The target is a leucine-binding protein domain-containing protein from Pseudomonadota.

Target sequence: MTAMLTKVKGENPDAVLVHSYPGDSILYMNQAREIGINAKTQYVMVGPAIGFFRGMFKSNLDGIITMGSWTPGMKGTYGAKEFYDAYKKKYKGYEPDYLDSVEVYVSAQILEQAIAKAGLDREKIRKAIQTMTFKTIYGDVKFKGVQNISTPTGFTQIQKGNIEVVWPKQRATSPIVDKGAWAK

Starting minibinder sequence: MKRYRIKIKFDDGDEVEIEISAPERVGGKDIVILNIKPSIDILDVISKVTEVYLRDRGRLFFDTIDIVEI

Predicted complex (target, then binder):
């Protein structure tokens, strides 16, 4: 990756988009710091929101944008803060994974609401899921077939060690900021 | 690195044409370089480019994007 990032630096880009999973995301972070990739916008698709990744890179993650659509303080949600607090209490102060743990909890909320409406018949539950709007820690969730049409994709940014939702605008908890300086 | 010109059409009817650089092979899904005019919301562009990256997985939440190698 080093040879590629040296070329990237020479192009002096406005933005660098790294479409990577956690292993390659770690490699990018280390090599981008060493080479000095200074683009004001740096998107690392999967990894930065994960607790061990955040522990590994600390302030070097300031200003990194990543996939995610959730932070406990976001508005228009149903039980997000309560979920966050309960999770930390149960798991010795550890934060939930802002992506995977949240998705599991949302799935449980959806199923619970569908059962409350449709009872225990699997076909009636399936039909309820296709027609209902669910109140979740993401906010309102509605399906069209297997597609979620209410909360499609989101981006978060690490800002001073905190995870903020930055896109879409109507869900945002903060505007984006420039990438922070690399530290050793 | 190969260079591409991408024409992006947003849901509100706005259009943008951007230049990207990407690796020629498997790495072409890893890093994209953007030169973007200040009048464009960078996160909207990131969303559209991420959709192009993922489109082989059947995700079609956004308007179509035309891609031309230059």
């Amino acid at each position: 990756m080093t040879a590629m990032l040296t070329k990237v630096k020479g192009e002096n880009p406005d933005a660098v988009l790294v479409h990577s999973y956690p292993g390659d995301s770690i490699l990018y972070m280390n090599q981008a710091r060493e080479i000095g990739i200074n683009a004001k916008t740096q998107y690392v698709m999967v990894g930065p929101a994960i607790g061990f990744f955040r522990g590994m890179f600390k302030s070097n993650l300031d200003g990194i944008i990543t996939m995610g659509s959730w932070t406990p303080g976001m508005k228009g949600t149903y039980g997000a803060k309560e979920f966050y607090d309960a999770y930390k209490k149960k798991y010795k102060g550890y934060e939930p994974d802002y992506l995977d743990s949240v998705e599991v909890y949302v799935s449980a909320q959806i199923l619970e609401q569908a059962i409350a409406k449709a009872g225990l018949d699997r076909e009636k539950i399936r039909k309820a899921i296709q027609t209902m709007t669910f109140k979740t820690i993401y906010g309102d969730v509605k399906f069209k077939g297997v597609q979620n049409i209410s909360t499609p994709t989101g981006f978060t940014q690490i800002q001073k060690g905190n995870i903020e939702v930055v896109w879409p605008k109507q869900r945002a908890t903060s505007p984006i900021v420039d990438k922070g300086a690399w530290a050793k | 690195m190969k260079r591409y010109r991408i024409k992006i059409k947003f849901d509100d009817g706005d259009e943008v044409e951007i230049e990207i650089s990407a690796p020629e092979r498997v790495g072409g899904k890893d890093i994209v370089i953007l030169n973007i005019k200040p009048s464009i919301d960078i996160l909207d562009v990131i969303s559209k480019v991420t959709e192009v990256y993922l489109r082989d997985r059947g995700r079609l939440f956004f308007d179509t994007i035309d891609i031309v190698e230059i």

Nothing here is measured experimentally; all structures and binding effects are computational predictions.

Candidate 1 places R55K and V68I in the starting binder, the first parent sequence, and leaves predicted binding about where it was. Neither the helix position 55 nor the strand position 68 holds a lasting contact with the target, before or after. Binder Tyr53 loses its contact with target Met45 at no evident cost. The parent sequence stays.

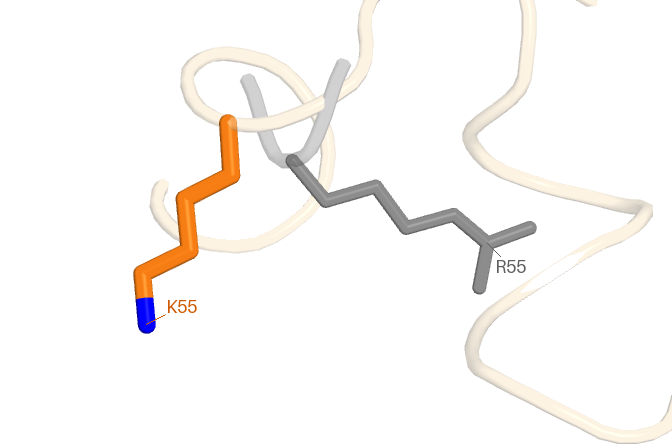
R55K, with the old side chain gray and the new one orange; target residues, blue in close-ups, are too distant to appear here. These views use one predicted model apiece and draw its polar contacts as dashes; the text goes by what most predictions agree on, which may be fewer bonds.

In candidate 2, I46V and S47T make predicted binding weaker. In the parent's helix, Ile46 rests against target Leu17, Tyr43 and Phe155, and Ser47 against target Phe155 and Trp167. The variant has no reliable placement on the target. Branched threonine may crowd the aromatic rings or strain the helix, but the two mutations are not separated. Both are dropped.

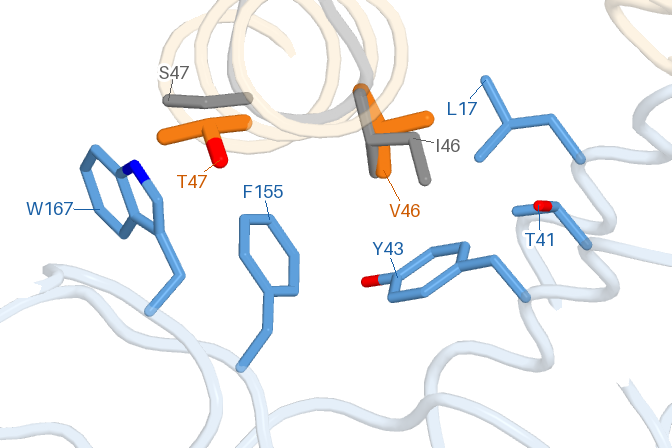
I46V and S47T with target Leu17, Tyr43, Phe155 and Trp167.

Candidate 3, with I31K and I46K, is predicted to rank below the parent sequence. Binder Ile31 had covered target Met4 and Val18, while binder Ile46 lay against target Leu17, Tyr43 and Phe155. No dependable complex emerges. Burying charge in either nonpolar patch is probably costly, and neither lysine is kept.

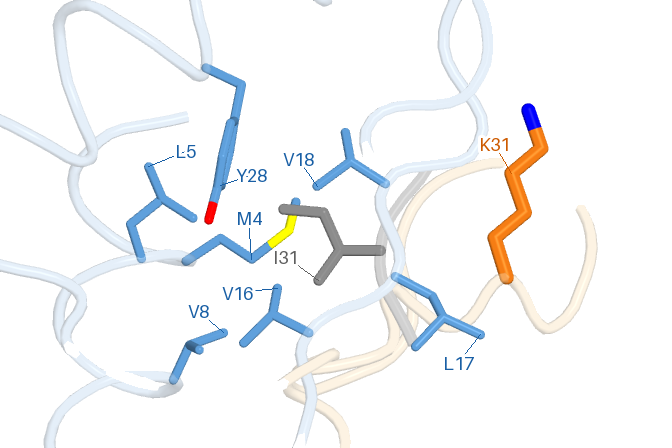
I31K laid onto the parent's pose, with target Met4, Leu5, Val8 and Val18.

Candidate 4, bearing P23G and D30L, is predicted to engage the target far more tightly than the parent sequence does. Binder Asp30 had sat near the like charge of target Asp24; Leu30 instead nestles against target Met4 and Leu5. Gly23 only grazes target Met4, where proline had no lasting contact.

The binder also shifts. Its Lys29 takes over the backbone pairing with target His19 and forms a salt bridge to target Asp24, and its Gly28 backbone also bonds to that histidine. Binder Ile31 leaves target Met4 and Val18, and binder Val32 gives up its backbone bond to target Leu17. The strand seems to slide by one residue, trading repulsion for attraction, though neither mutation can be credited alone. This becomes the parent sequence.

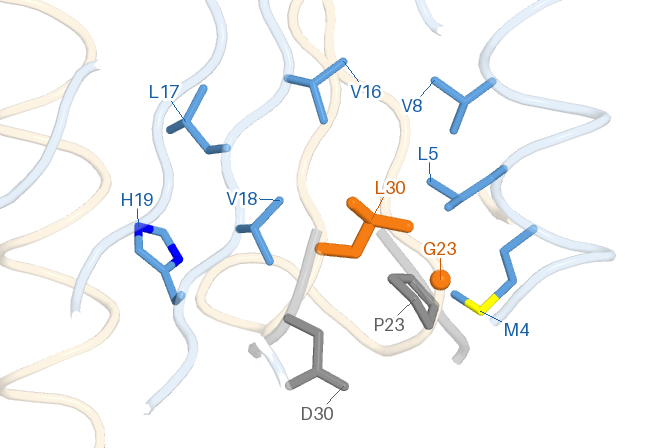
D30L and P23G with target Met4, Leu5, Val8 and His19.

Swap in L43F for candidate 5 and the binder ends up much weaker in prediction. Binder Leu43 fits among target Ile65, Phe155, Val166, Trp167 and Ile176. With phenylalanine there is no trustworthy bound arrangement, which suggests that this hydrophobic pocket cannot take a larger, rigid ring. Leu43 stays.

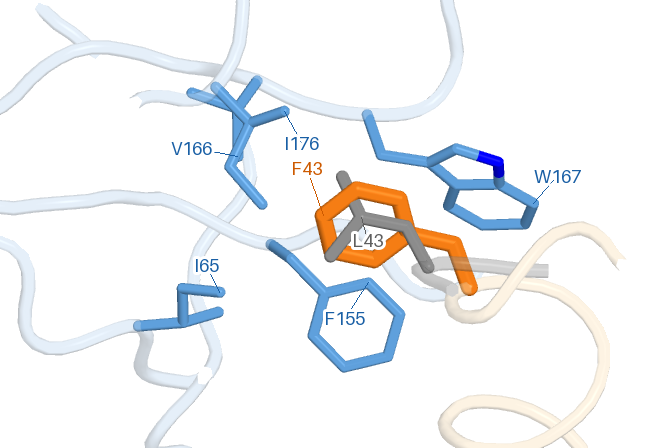
L43F with target Ile65, Phe155, Val166, Trp167 and Ile176.

Candidate 6 places S21A and V32S in the parent sequence and shifts predicted binding unfavorably. Ala21 loses serine's faint contact with target Glu11. Ser32 pairs with the backbone of target Leu17, whereas Val32 had covered target Val8 and Pro13. Binder Leu30 replaces Gly28 and Lys29 in bonding to target His19, so the strand appears to slip back. A new salt bridge from binder Arg3 to target Glu11 does not rescue the pair, which is dropped.

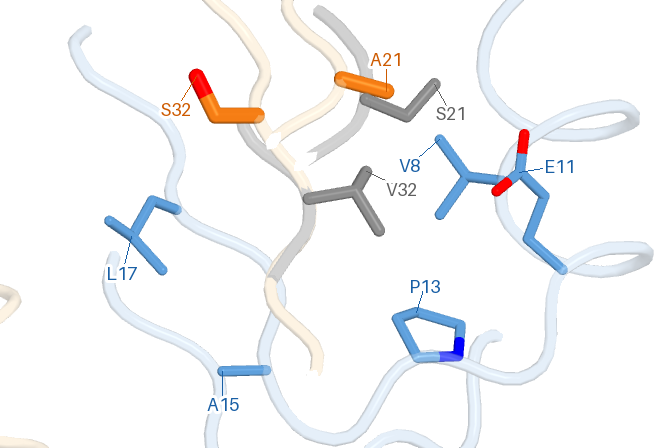
V32S and S21A with target Val8, Glu11, Pro13 and Leu17.

In candidate 7, M1I and Y53Q make computed binding weaker. Ile1 loses methionine's contact with target Val8, and Gln53 reaches target His19 but not Met45, both of which the tyrosine ring had covered. Among other losses, the salt bridge from binder Lys29 to target Asp24 disappears. Either mutation could be responsible, and neither is kept.

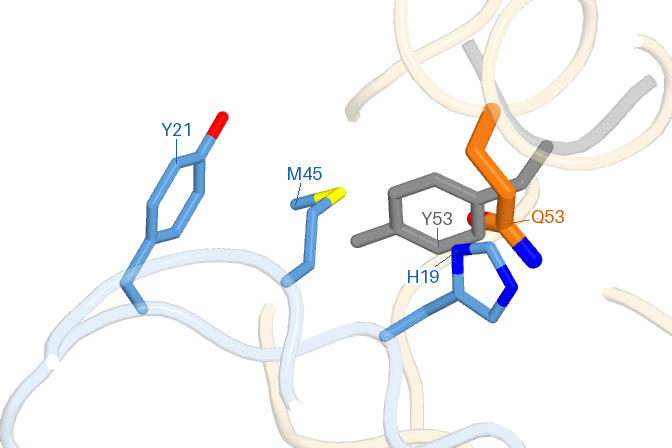
Y53Q with target His19, Tyr21 and Met45.

Candidate 8 carries V32A and I46V, and the prediction places it above the parent sequence. Both smaller side chains keep their partners: target Val8 and Pro13 for Ala32, and target Leu17, Tyr43 and Phe155 for Val46. Binder Asp41 gains a salt bridge to target Lys169, perhaps because less bulk lets the binder settle differently. Valine is thus acceptable at position 46 here, hinting that S47T or the older parent explains candidate 2. Both mutations carry forward.

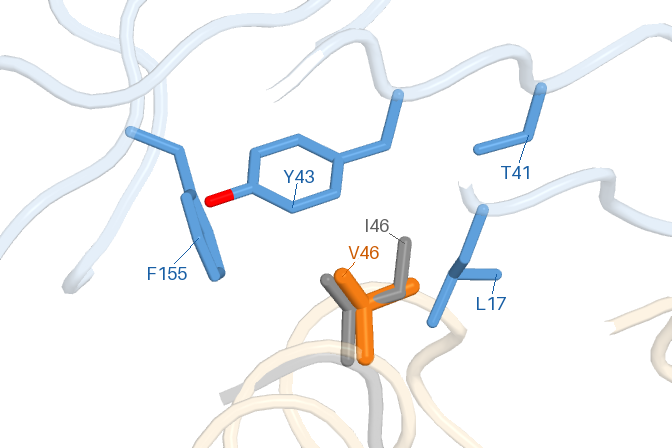
I46V with target Leu17, Thr41, Tyr43 and Phe155.

Candidate 9, bearing L34N and Y53F, is expected to hold the target less tightly than the parent sequence does. Asn34 still meets target Pro13, but Phe53 only brushes target His19 and leaves Met45. Binder Met1 and Gly28 lose their respective links to target Lys7 and His19. The tyrosine hydroxyl may help position the ring, though its removal is not tested alone. The parent is unchanged.

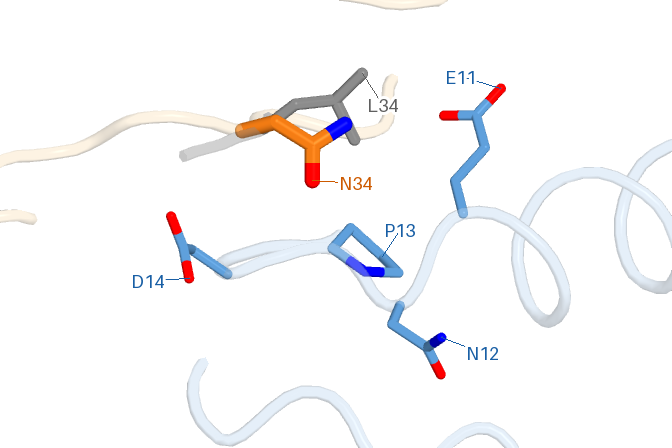
L34N with target Glu11, Asn12, Pro13 and Asp14.

Swap in V49L for candidate 10 and the result is a stronger predicted binder. Both side chains lean on target Leu17, and no new partner appears. Leucine may cover that residue more fully, and it generally suits a helix better than valine does. V49L joins the parent sequence.

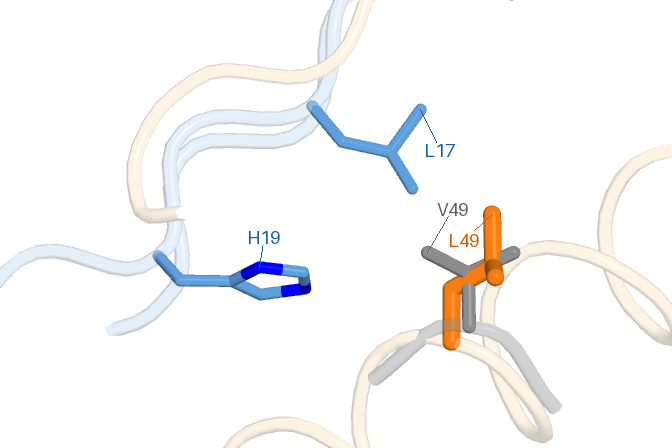
V49L with target Leu17 and His19.

Candidate 11 introduces I42V, with a large unfavorable shift in predicted binding. Binder Ile42 had spanned target Ala15 and Thr41, and the variant cannot be placed with confidence. Valine is just one carbon smaller, so reach seems to matter at this end of the helix. Ile42 stays.

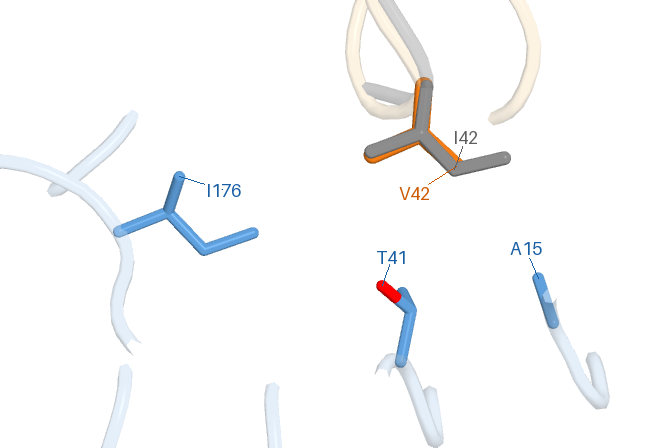
I42V with target Ala15, Thr41 and Ile176.

In candidate 12, E24K and L54E make modelled binding much weaker. Binder position 24 has no lasting target contact in either form. Glu54 gives up leucine's contact with target Met45, and binder Met1 leaves target Lys7. Replacing a nonpolar contact with a charge is the more direct explanation, although E24K may contribute. Both are discarded.

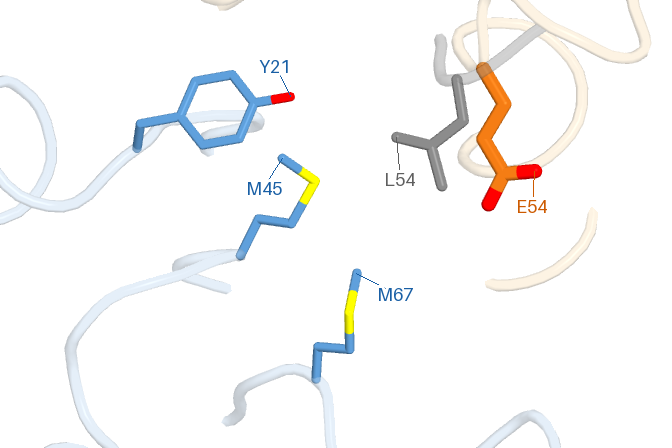
L54E with target Tyr21, Met45 and Met67.

Candidate 13, K29S, is computed to fall far below the parent sequence. Binder Lys29 had supplied a backbone bond to target His19 and a salt bridge to target Asp24. Ser29 instead touches target Ser20 and hydrogen-bonds to target Asp24. Binder Arg25 forms its own salt bridge to that aspartate, but binder Arg3 and Ser21 both lose target Glu11. Lysine appears to hold a wider arrangement in place, and it is retained.

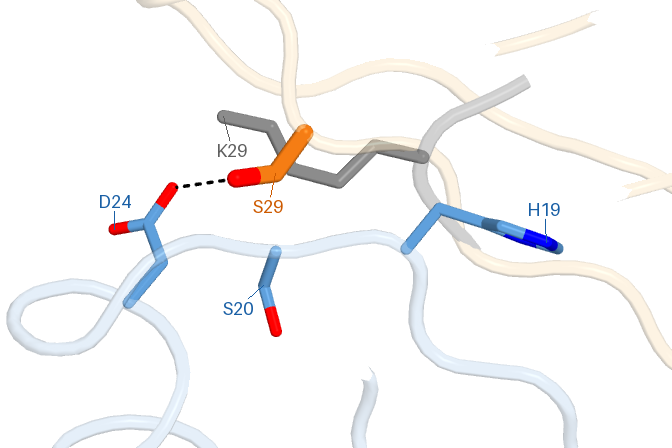
K29S with target His19, Ser20 and Asp24.

Candidate 14, bearing S21E and D44A, is predicted to engage the target far less tightly than the parent sequence does. Binder Ser21 had hydrogen-bonded to target Glu11, and binder Asp44 to target Trp167. The variant's placement is uncertain. Glu21 would probably face a like charge, and the Ala44 side chain cannot hydrogen-bond, so either could be at fault. Neither is kept.

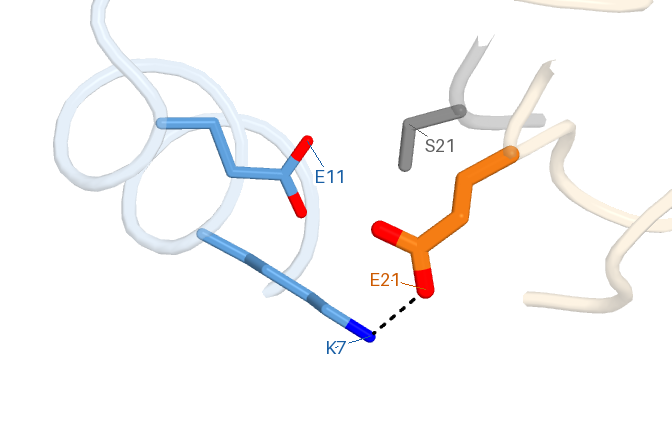
S21E with target Lys7 and Glu11.

Swap in L34N alone for candidate 15 and the binder is predicted to end up weaker. Its contact with target Pro13 persists, but binder Arg3 loses the salt bridge to target Glu11. A polar amide probably suits the proline ring less well than leucine does, which may also account for part of candidate 9. Leu34 stays.

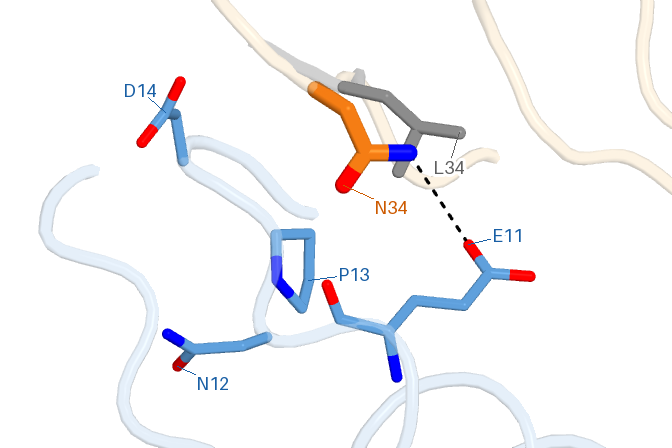
L34N with target Glu11, Asn12, Pro13 and Asp14.

Candidate 16 places I33M and L43Y in the parent sequence and shifts predicted binding very unfavorably. Binder Ile33 had paired with the backbone of target Asp14 and Ala15 while resting on target Ala15 and Leu17. No reliable complex results. Tyrosine probably overfills the pocket around binder position 43, as phenylalanine seems to, although methionine may also disturb the strand. Both are dropped.

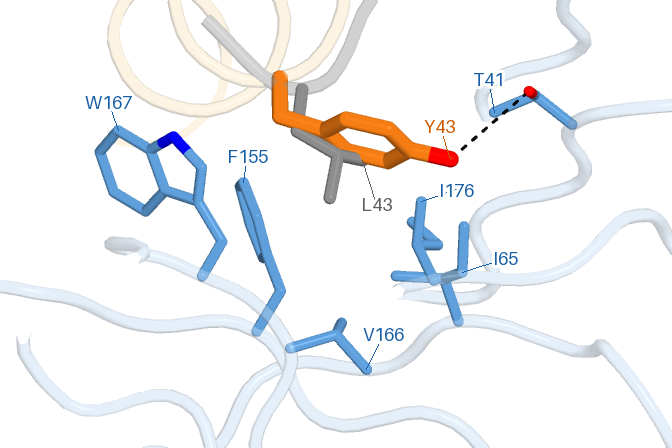
L43Y with target Ile65, Phe155, Val166, Trp167 and Ile176.

In candidate 17, I42V and L54E make predicted binding weaker. Val42 keeps target Thr41 but loses Ala15, and Glu54 again leaves target Met45. Binder Asn35 loses its backbone bond to target Asp14, while binder Leu34 gains contact with target Glu11. Reduced nonpolar contact fits the decline, but the contacts do not explain why it is milder than in candidates 11 and 12. The parent sequence stands.

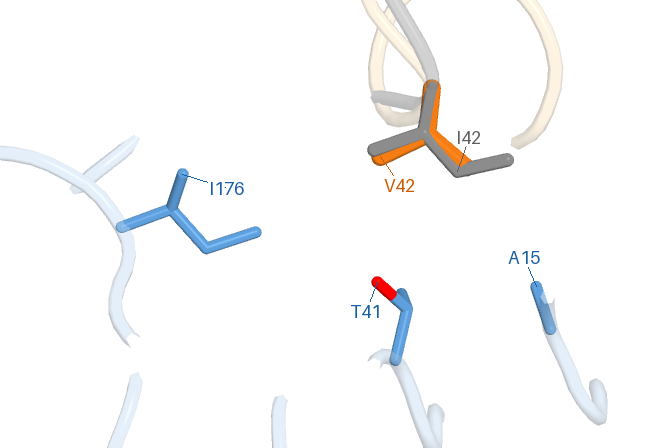
I42V with target Ala15, Thr41 and Ile176.

The best design overall is candidate 10, carrying P23G, D30L, V32A, I46V and V49L. It is predicted to bind far better than the start, with a confidently modelled interface.

Final sequence: MKRYRIKIKFDDGDEVEIEISAGERVGGKLIAILNIKPSIDILDVVSKLTEVYLRDRGRLFFDTIDIVEI

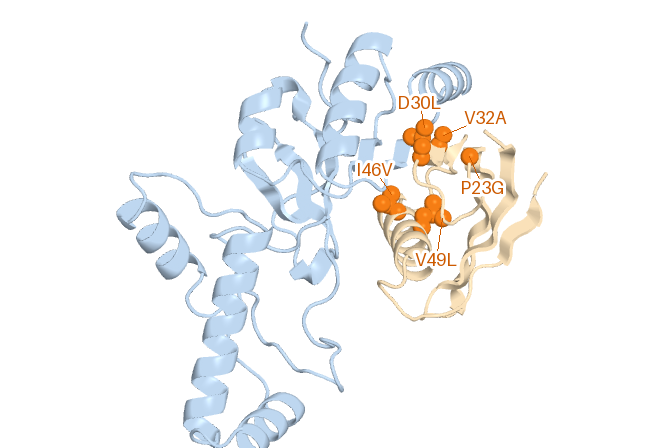
The final complex, with the target pale blue, the binder pale orange and side chains that differ from the start as orange spheres.

The predictions favor a binder strand that pairs with the target backbone from Asp14 to His19. Along it, they favor Lys29 opposite target Asp24, leucine at 30 against target Met4 and Leu5, and a small nonpolar residue at 32 and leucine at 34 beside target Pro13.

On the binder helix, they favor closely sized aliphatic side chains: Ile42 reaching target Ala15, Leu43 in the pocket by target Phe155 and Trp167, and Val46 and Leu49 over target Leu17. Binder Tyr53 and Leu54 cover target Met45. The best design also keeps polar links from its Arg3 and Ser21 to target Glu11, its Asp41 to target Lys169, and its Asp44 to target Trp167.

Single mutations argue against an aromatic ring at binder position 43, a shorter side chain at 42, serine at 29 and asparagine at 34. Paired mutations suggest, less firmly, avoiding charges on the nonpolar patches and acidic side chains facing target Glu11 or Asp24.